Shaping a small binder against an NTF2 fold immunity protein

Our target is an immunity protein with an NTF2 fold, from Gammaproteobacteria. The site spans helices, strands and loops, and mixes exposed aromatic rings with acidic side chains.

The target sequence: MLNKVIVVLATLFSALSYGKNMDTPRYLVQSFIADYQQWNDQVYRLSEAEIEYTGEAMKMAEDLYWENIISKYCRPGFKGQPIAFGSESSHDPEREVIITEEIEGNISIITTKHTSSTGFVADYEYRLTKNNGRWYLEAVDYVDADGKYPGL

The starting design, a 94-residue minibinder: DVTLDLAELFRDAPYSEISPYLEDDEIVYRITAPALDLSEDELRDFRDARYELGDDVEASVSFSESGRALIIRAPRDFQLQPLPNDRISLRRAD

Predicted starting complex, target first:
Amino acid sequence: MLNKVIVVLATLFSALSYGKNMDTPRYLVQSFIADYQQWNDQVYRLSEAEIEYTGEAMKMAEDLYWENIISKYCRPGFKGQPIAFGSESSHDPEREVIITEEIEGNISIITTKHTSSTGFVADYEYRLTKNNGRWYLEAVDYVDADGKYPGL
Amino acid sequence: DVTLDLAELFRDAPYSEISPYLEDDEIVYRITAPALDLSEDELRDFRDARYELGDDVEASVSFSESGRALIIRAPRDFQLQPLPNDRISLRRAD
Repeated sequence: MLNKVIVVLATLFSALSYGKNMDTPRYLVQSFIADYQQWNDQVYRLSEAEIEYTGEAMKMAEDLYWENIISKYCRPGFKGQPIAFGSESSHDPEREVIITEEIEGNISIITTKHTSSTGFVADYEYRLTKNNGRWYLEAVDYVDADGKYPGL
Repeated sequence: DVTLDLAELFRDAPYSEISPYLEDDEIVYRITAPALDLSEDELRDFRDARYELGDDVEASVSFSESGRALIIRAPRDFQLQPLPNDRISLRRAD
């Protein structure tokens, strides 16, 4: 009896936390940034352990990106861009700061700056849409002086 | 397989993370180094580098017109894999 009550309360707490993460474009973007770093660092470690470079780490990276990033944040049927990962993540909650946030009806644009360990500053543009009461990530573009490049 | 040494290519200038995307049924990897200062002769030497991947398949590696972005293009069934010491390798996805 008591253990069942504890499990139910923990489940309710998790559901409330999940709802907050998707309530606003800002929370969604912040959650994405944290999950992206976790994905990058996990698959980079797998890649480092791959002595023969058999392609298994890249295959796991693709599967985990779909499971932990695309399926979580994007609408059903969304096709992502190719992946890349490295020793330092392109998105890191300790390095990426939201600069602007616009919400107009069911569309939101969020811009960020990510500062690498070497001082390189990357600009990102996040585009989100709201559908059936839930925000979805539609694009994460890398922006530089030459243009915008898709990255989701 | 094609292997590139990013620290050597960028002369130790700071550079961005890799921006991968699809364009015209190719995979494109873009790496930006705004502080890189390549001469006109150096840019010309890198402008149209081609690398055999097998079966008449090639990758191109070039710098942008400004000389501040490295652009790698390959058939979409290839992927960049990071290697130790700031190297990267272009490999067929299985």

At the start, the binder's second strand lies along target P82, I83 and A84 and reaches Y149 and P150, while its seventh strand meets target Y44, Y53, M58 and E62. Every structure here is computed, and every change in binding reflects a prediction model's assessment of the interface, with nothing measured. Replacements are always in the binder, and each variant is compared with the best design so far, which we call the reference.

1. We begin with I27L and Q79N, together predicted to be neutral. On the third strand, leucine rests against target P82 just as isoleucine does. On the seventh, the shorter asparagine keeps glutamine's contact with target M58 but loses its hydrogen bond to E62. Binder E17 meanwhile finds new partners, which may compensate. The starting design remains the reference.

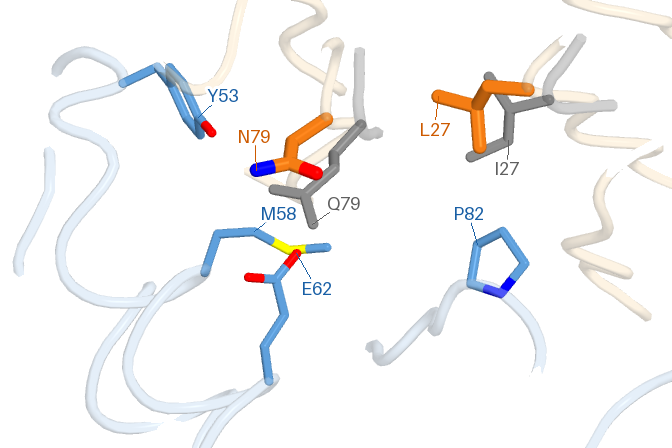
Q79N and I27L near target Y53, M58, E62 and P82, with old side chains in gray, new ones in orange and target residues in blue. These views use one predicted model apiece and draw its polar contacts as dashes; the description keeps to bonds found in a majority of the models.

2. Q79R, on its own, is predicted to boost binding. Arginine still lies against target M58, and the hydrogen bond to E62 becomes a salt bridge. A long side chain with a positive tip plausibly suits a methionine next to an acid. Binder E17 also escapes the like charge of target E88. This variant becomes the reference.

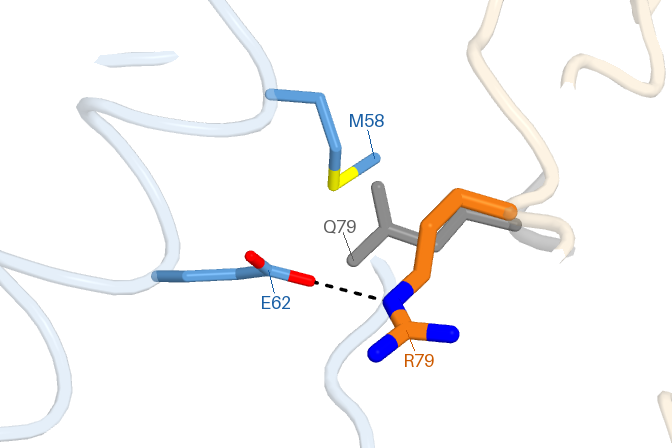
Q79R with target M58 and E62.

3. With P20Q, I27D and R30S, predicted affinity is far lower. In the reference, binder P20 sits on target P82 through A84, I27 touches P82, and R30 forms salt bridges with D144 and D146. The variant cannot be placed reliably, so its contacts are unknown. Removing a positive charge and adding a negative one may suit this acidic target poorly, but we cannot single out a replacement.

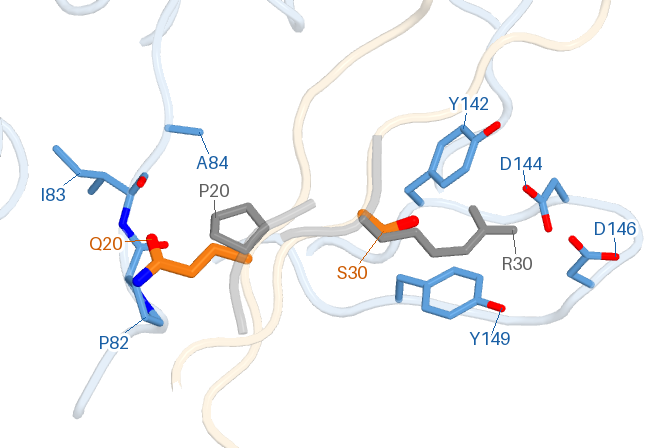
P20Q and R30S, laid onto the earlier design's pose, near target P82, I83, A84, D144, D146 and Y149.

4. R30E with R91K is predicted to be strongly deleterious. Binder R91, on the eighth strand, hydrogen bonds to the backbone of target Y53 in the reference, and lysine at least keeps its charge. Glutamate at position 30 would face the aspartates that arginine pairs with. Repulsion is a reasonable guess, though again there is no trustworthy pose to inspect.

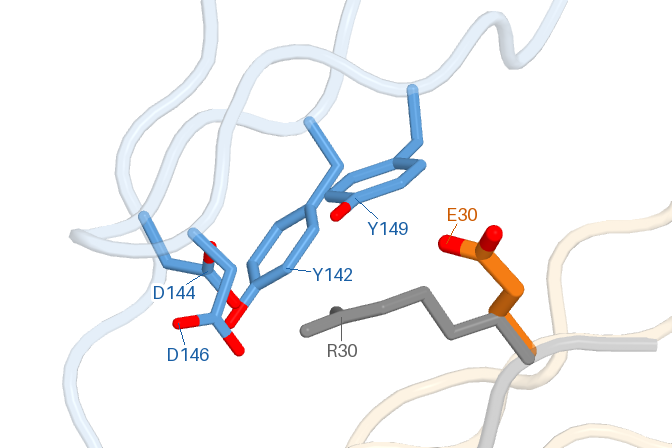
R30E, laid onto the earlier design's pose, near target Y142, D144, D146 and Y149.

5. Next come E17M, S19A and I27S, and predicted affinity is higher. In its loop, binder E17 hydrogen bonds to target S90 and Y124; methionine instead settles on A84 and F85, while its backbone bonds to S90. On the second strand, alanine nestles against target Y142, which serine only grazes. S27 gives up the contact with target P82. Better nonpolar packing may explain the gain, although the credit is shared. We carry all three forward.

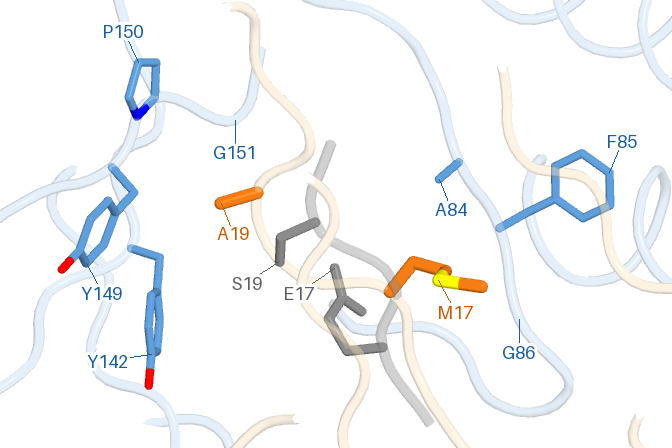
E17M and S19A, with the old binder laid onto the new pose, near target A84, F85, Y142 and Y149.

6. The pair P34N and A93I is predicted to diminish binding. Binder P34 leans on target T118, whereas asparagine bonds to that residue's backbone and touches F120. Isoleucine at 93 brushes target M58 and E62, where alanine has no lasting contact. These added contacts do not explain the loss; perhaps the loop benefits from proline's rigidity.

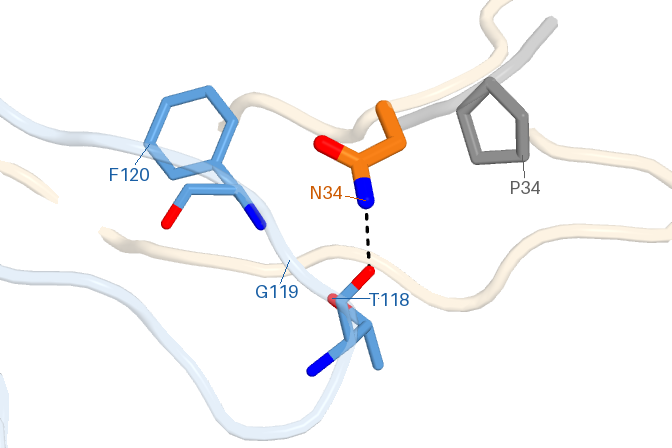
P34N, with the old binder laid onto the new pose, beside target T118, G119 and F120.

7. Combining I18F with T32A is predicted to diminish binding sharply. On the second strand, I18 fits against target F120 and Y142, while phenylalanine leaves F120 for Y124. On the third, position 32 touches F120 as either threonine or alanine. The displaced contact makes the larger ring our suspect, but this variant alone cannot settle it.

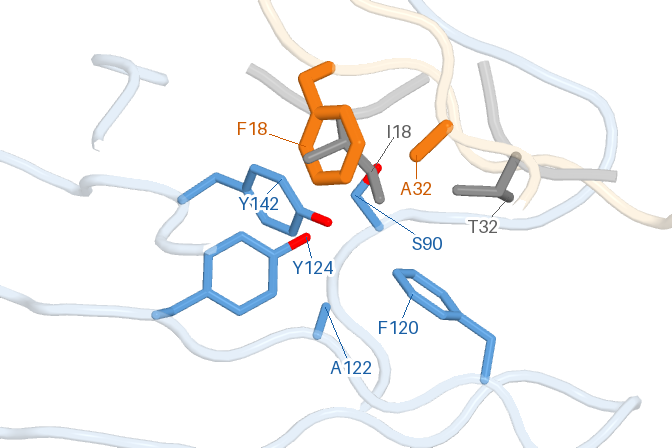
I18F and T32A near target F120, Y124 and Y142.

8. T32A by itself leaves predicted affinity about the same. Alanine maintains the contact with target F120, so threonine's hydroxyl and branch seem dispensable. That points to I18F as the source of the previous loss. The reference keeps T32.

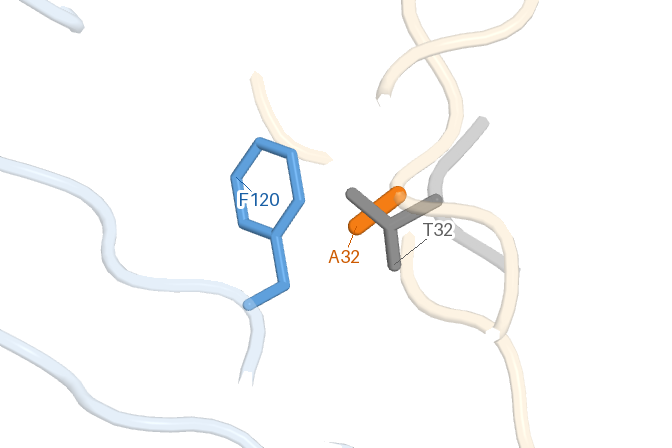
T32A beside target F120.

9. For F10L with I18F, predicted affinity is much lower. Binder position 10, in a loop, has no consistent target contact with either residue. F18 this time retains target F120 and Y142 and adds A122 and Y124. Touching more residues need not mean fitting better, and the ring may be too bulky for the space isoleucine fills.

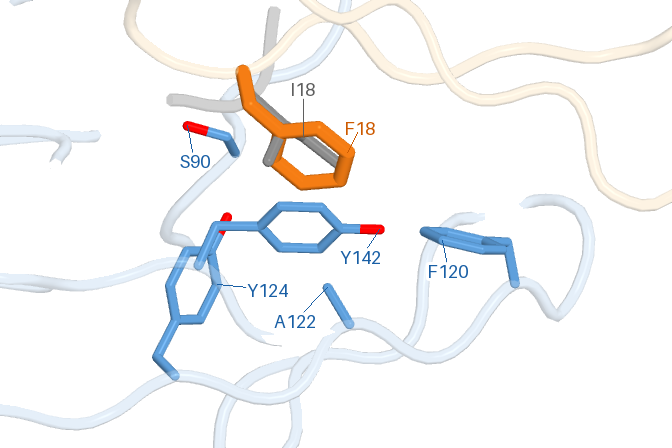
I18F among target F120, A122, Y124 and Y142.

10. Y21M and S66L together are predicted to be highly deleterious. Binder Y21, on the second strand, spans target Q81, Y149 and P150, and methionine holds only the latter two. Leucine in the loop loses serine's faint contact with target D146. Across the interface, binder Q81 loses its hydrogen bond to target E50 and bonds to Y53 instead. The flat tyrosine ring may help seat the strand, though either replacement could be responsible.

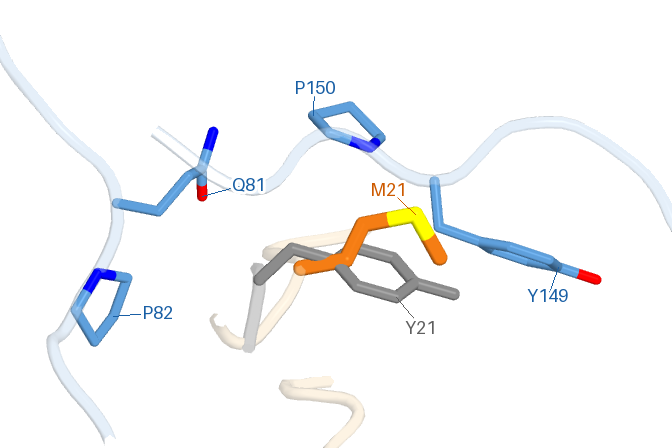
Y21M near target Q81, P82, Y149 and P150.

11. Three aromatic replacements, I18Y, R30F and R87Y, bring a large drop in predicted affinity. In the reference, I18 meets target F120 and Y142, R30 now lies on Y142 and Y149, and R87 skims I51. No dependable pose emerges for the variant. The result fits a dislike of rings at 18, but two positive charges also disappear.

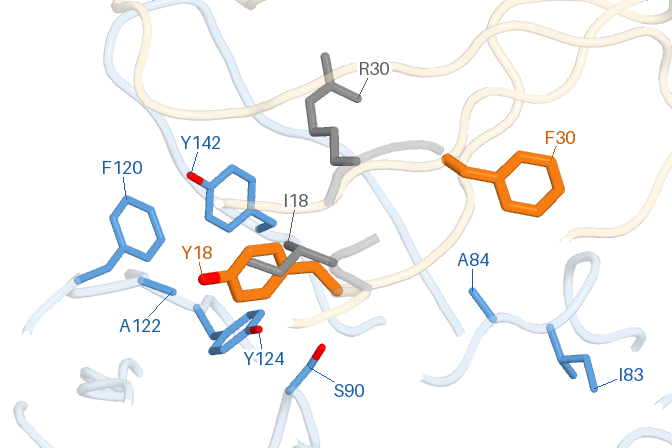
I18Y and R30F near target F120, Y124 and Y142.

12. E65D with L80Q is predicted to diminish binding greatly. Shortening the loop's glutamate eases its close approach to the like-charged target D146. On the seventh strand, L80 only grazes target M58, and glutamine only grazes M58 and Y53. The binder shifts, and its S64 and S66 gain hydrogen bonds to D146. These contacts hardly explain the loss; possibly leucine supports the binder's own fold.

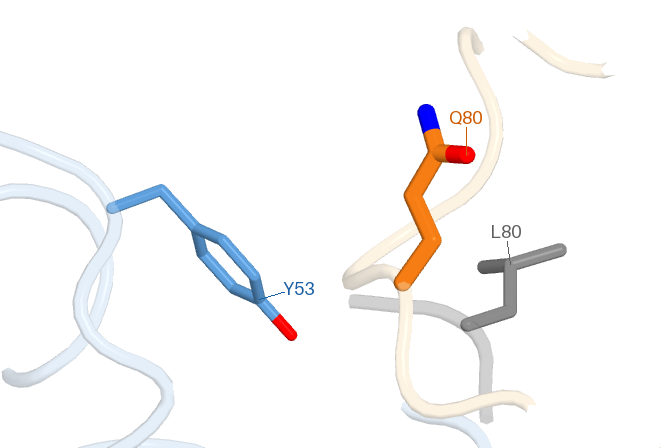
L80Q near target Y53.

13. P20S and R91Y are predicted to be beneficial. Proline packs against target P82 through A84 but has no backbone amide hydrogen to donate. Serine hydrogen bonds to the backbone of P82 and makes a backbone-to-backbone bond with target P150. At 91, tyrosine keeps arginine's contact with target Y53 and extends it to M58. Binder Q81 and P82 also gain bonds to target S47. Either replacement could drive the gain, and both enter the reference.

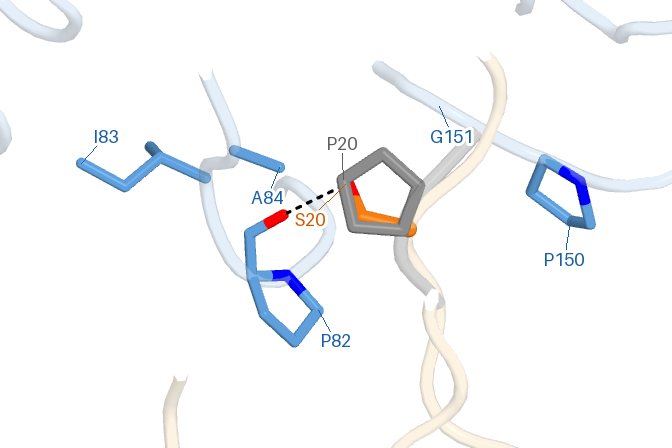
P20S near target P82, I83, A84 and P150.

14. A33S is predicted to be neutral. Neither residue at this loop position makes steady contact with the target, which probably explains the indifference. Elsewhere, the bonds to target S47 are lost and binder P34 touches T118, with little net effect. We keep A33.

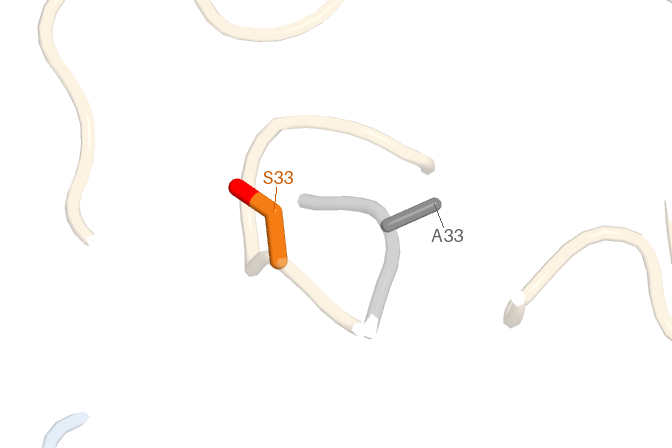
A33S, with no target residue close enough to be drawn.

15. With I18F and Y21R, predicted affinity is far lower. Phenylalanine leaves target F120 and spreads over Y124, Y142 and Y149 through G151. Arginine loses tyrosine's packing on target Y149 and P150, touching P82 and bonding through its backbone to Q81. Binder S20 also loses its bond to target P82. The second strand appears to sit differently, and both replacements may contribute.

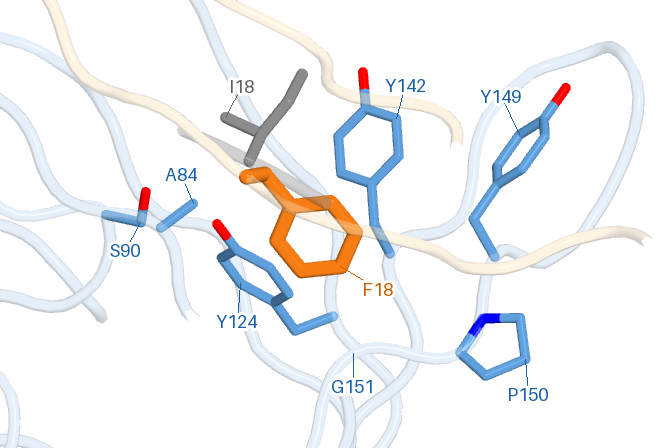
I18F near target Y124, Y142, Y149, P150 and G151.

The best design is therefore variant 13, carrying E17M, S19A, S20 in place of proline, I27S, Q79R and R91Y. Its predicted binding is far stronger than the starting design's, and its interface is modelled with confidence.

The final sequence: DVTLDLAELFRDAPYSMIASYLEDDESVYRITAPALDLSEDELRDFRDARYELGDDVEASVSFSESGRALIIRAPRDFRLQPLPNDRISLYRAD

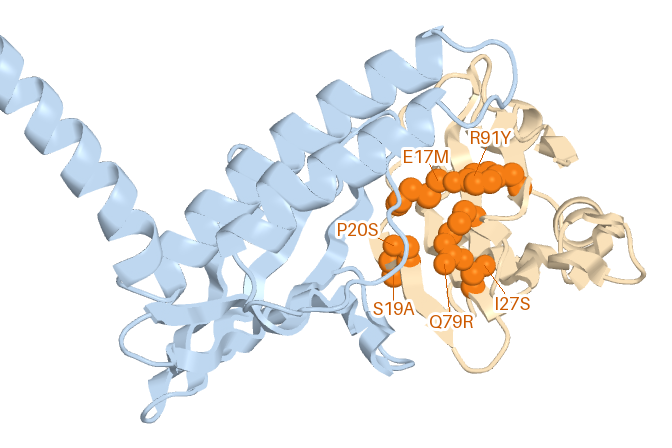
The whole final complex, with the target in pale blue, the binder in pale orange and side chains that differ from the start as orange spheres.

So what does this target want? The predictions favor a closely fitted second strand and preceding loop: nonpolar M17 on target A84 and F85, branched I18 against F120 and Y142, small A19, hydrogen-bonding S20, and aromatic Y21 on Y149 and P150. At the helices, they favor binder Q81 bonding to target E50, binder P82 on Y44 and F85, and a tyrosine at 91 over Y53 and M58. Arginine at 79 is the only gain isolated by a single replacement, although in the final model it rests on target P82 and no longer pairs with E62. Binder positions 32 and 33 tolerate the small replacements tried.

The clearest thing to avoid is an aromatic ring at binder position 18. The predictions also favor keeping binder Y21 and R30, and more tentatively P34 and L80, bearing in mind that each is only ever replaced alongside something else.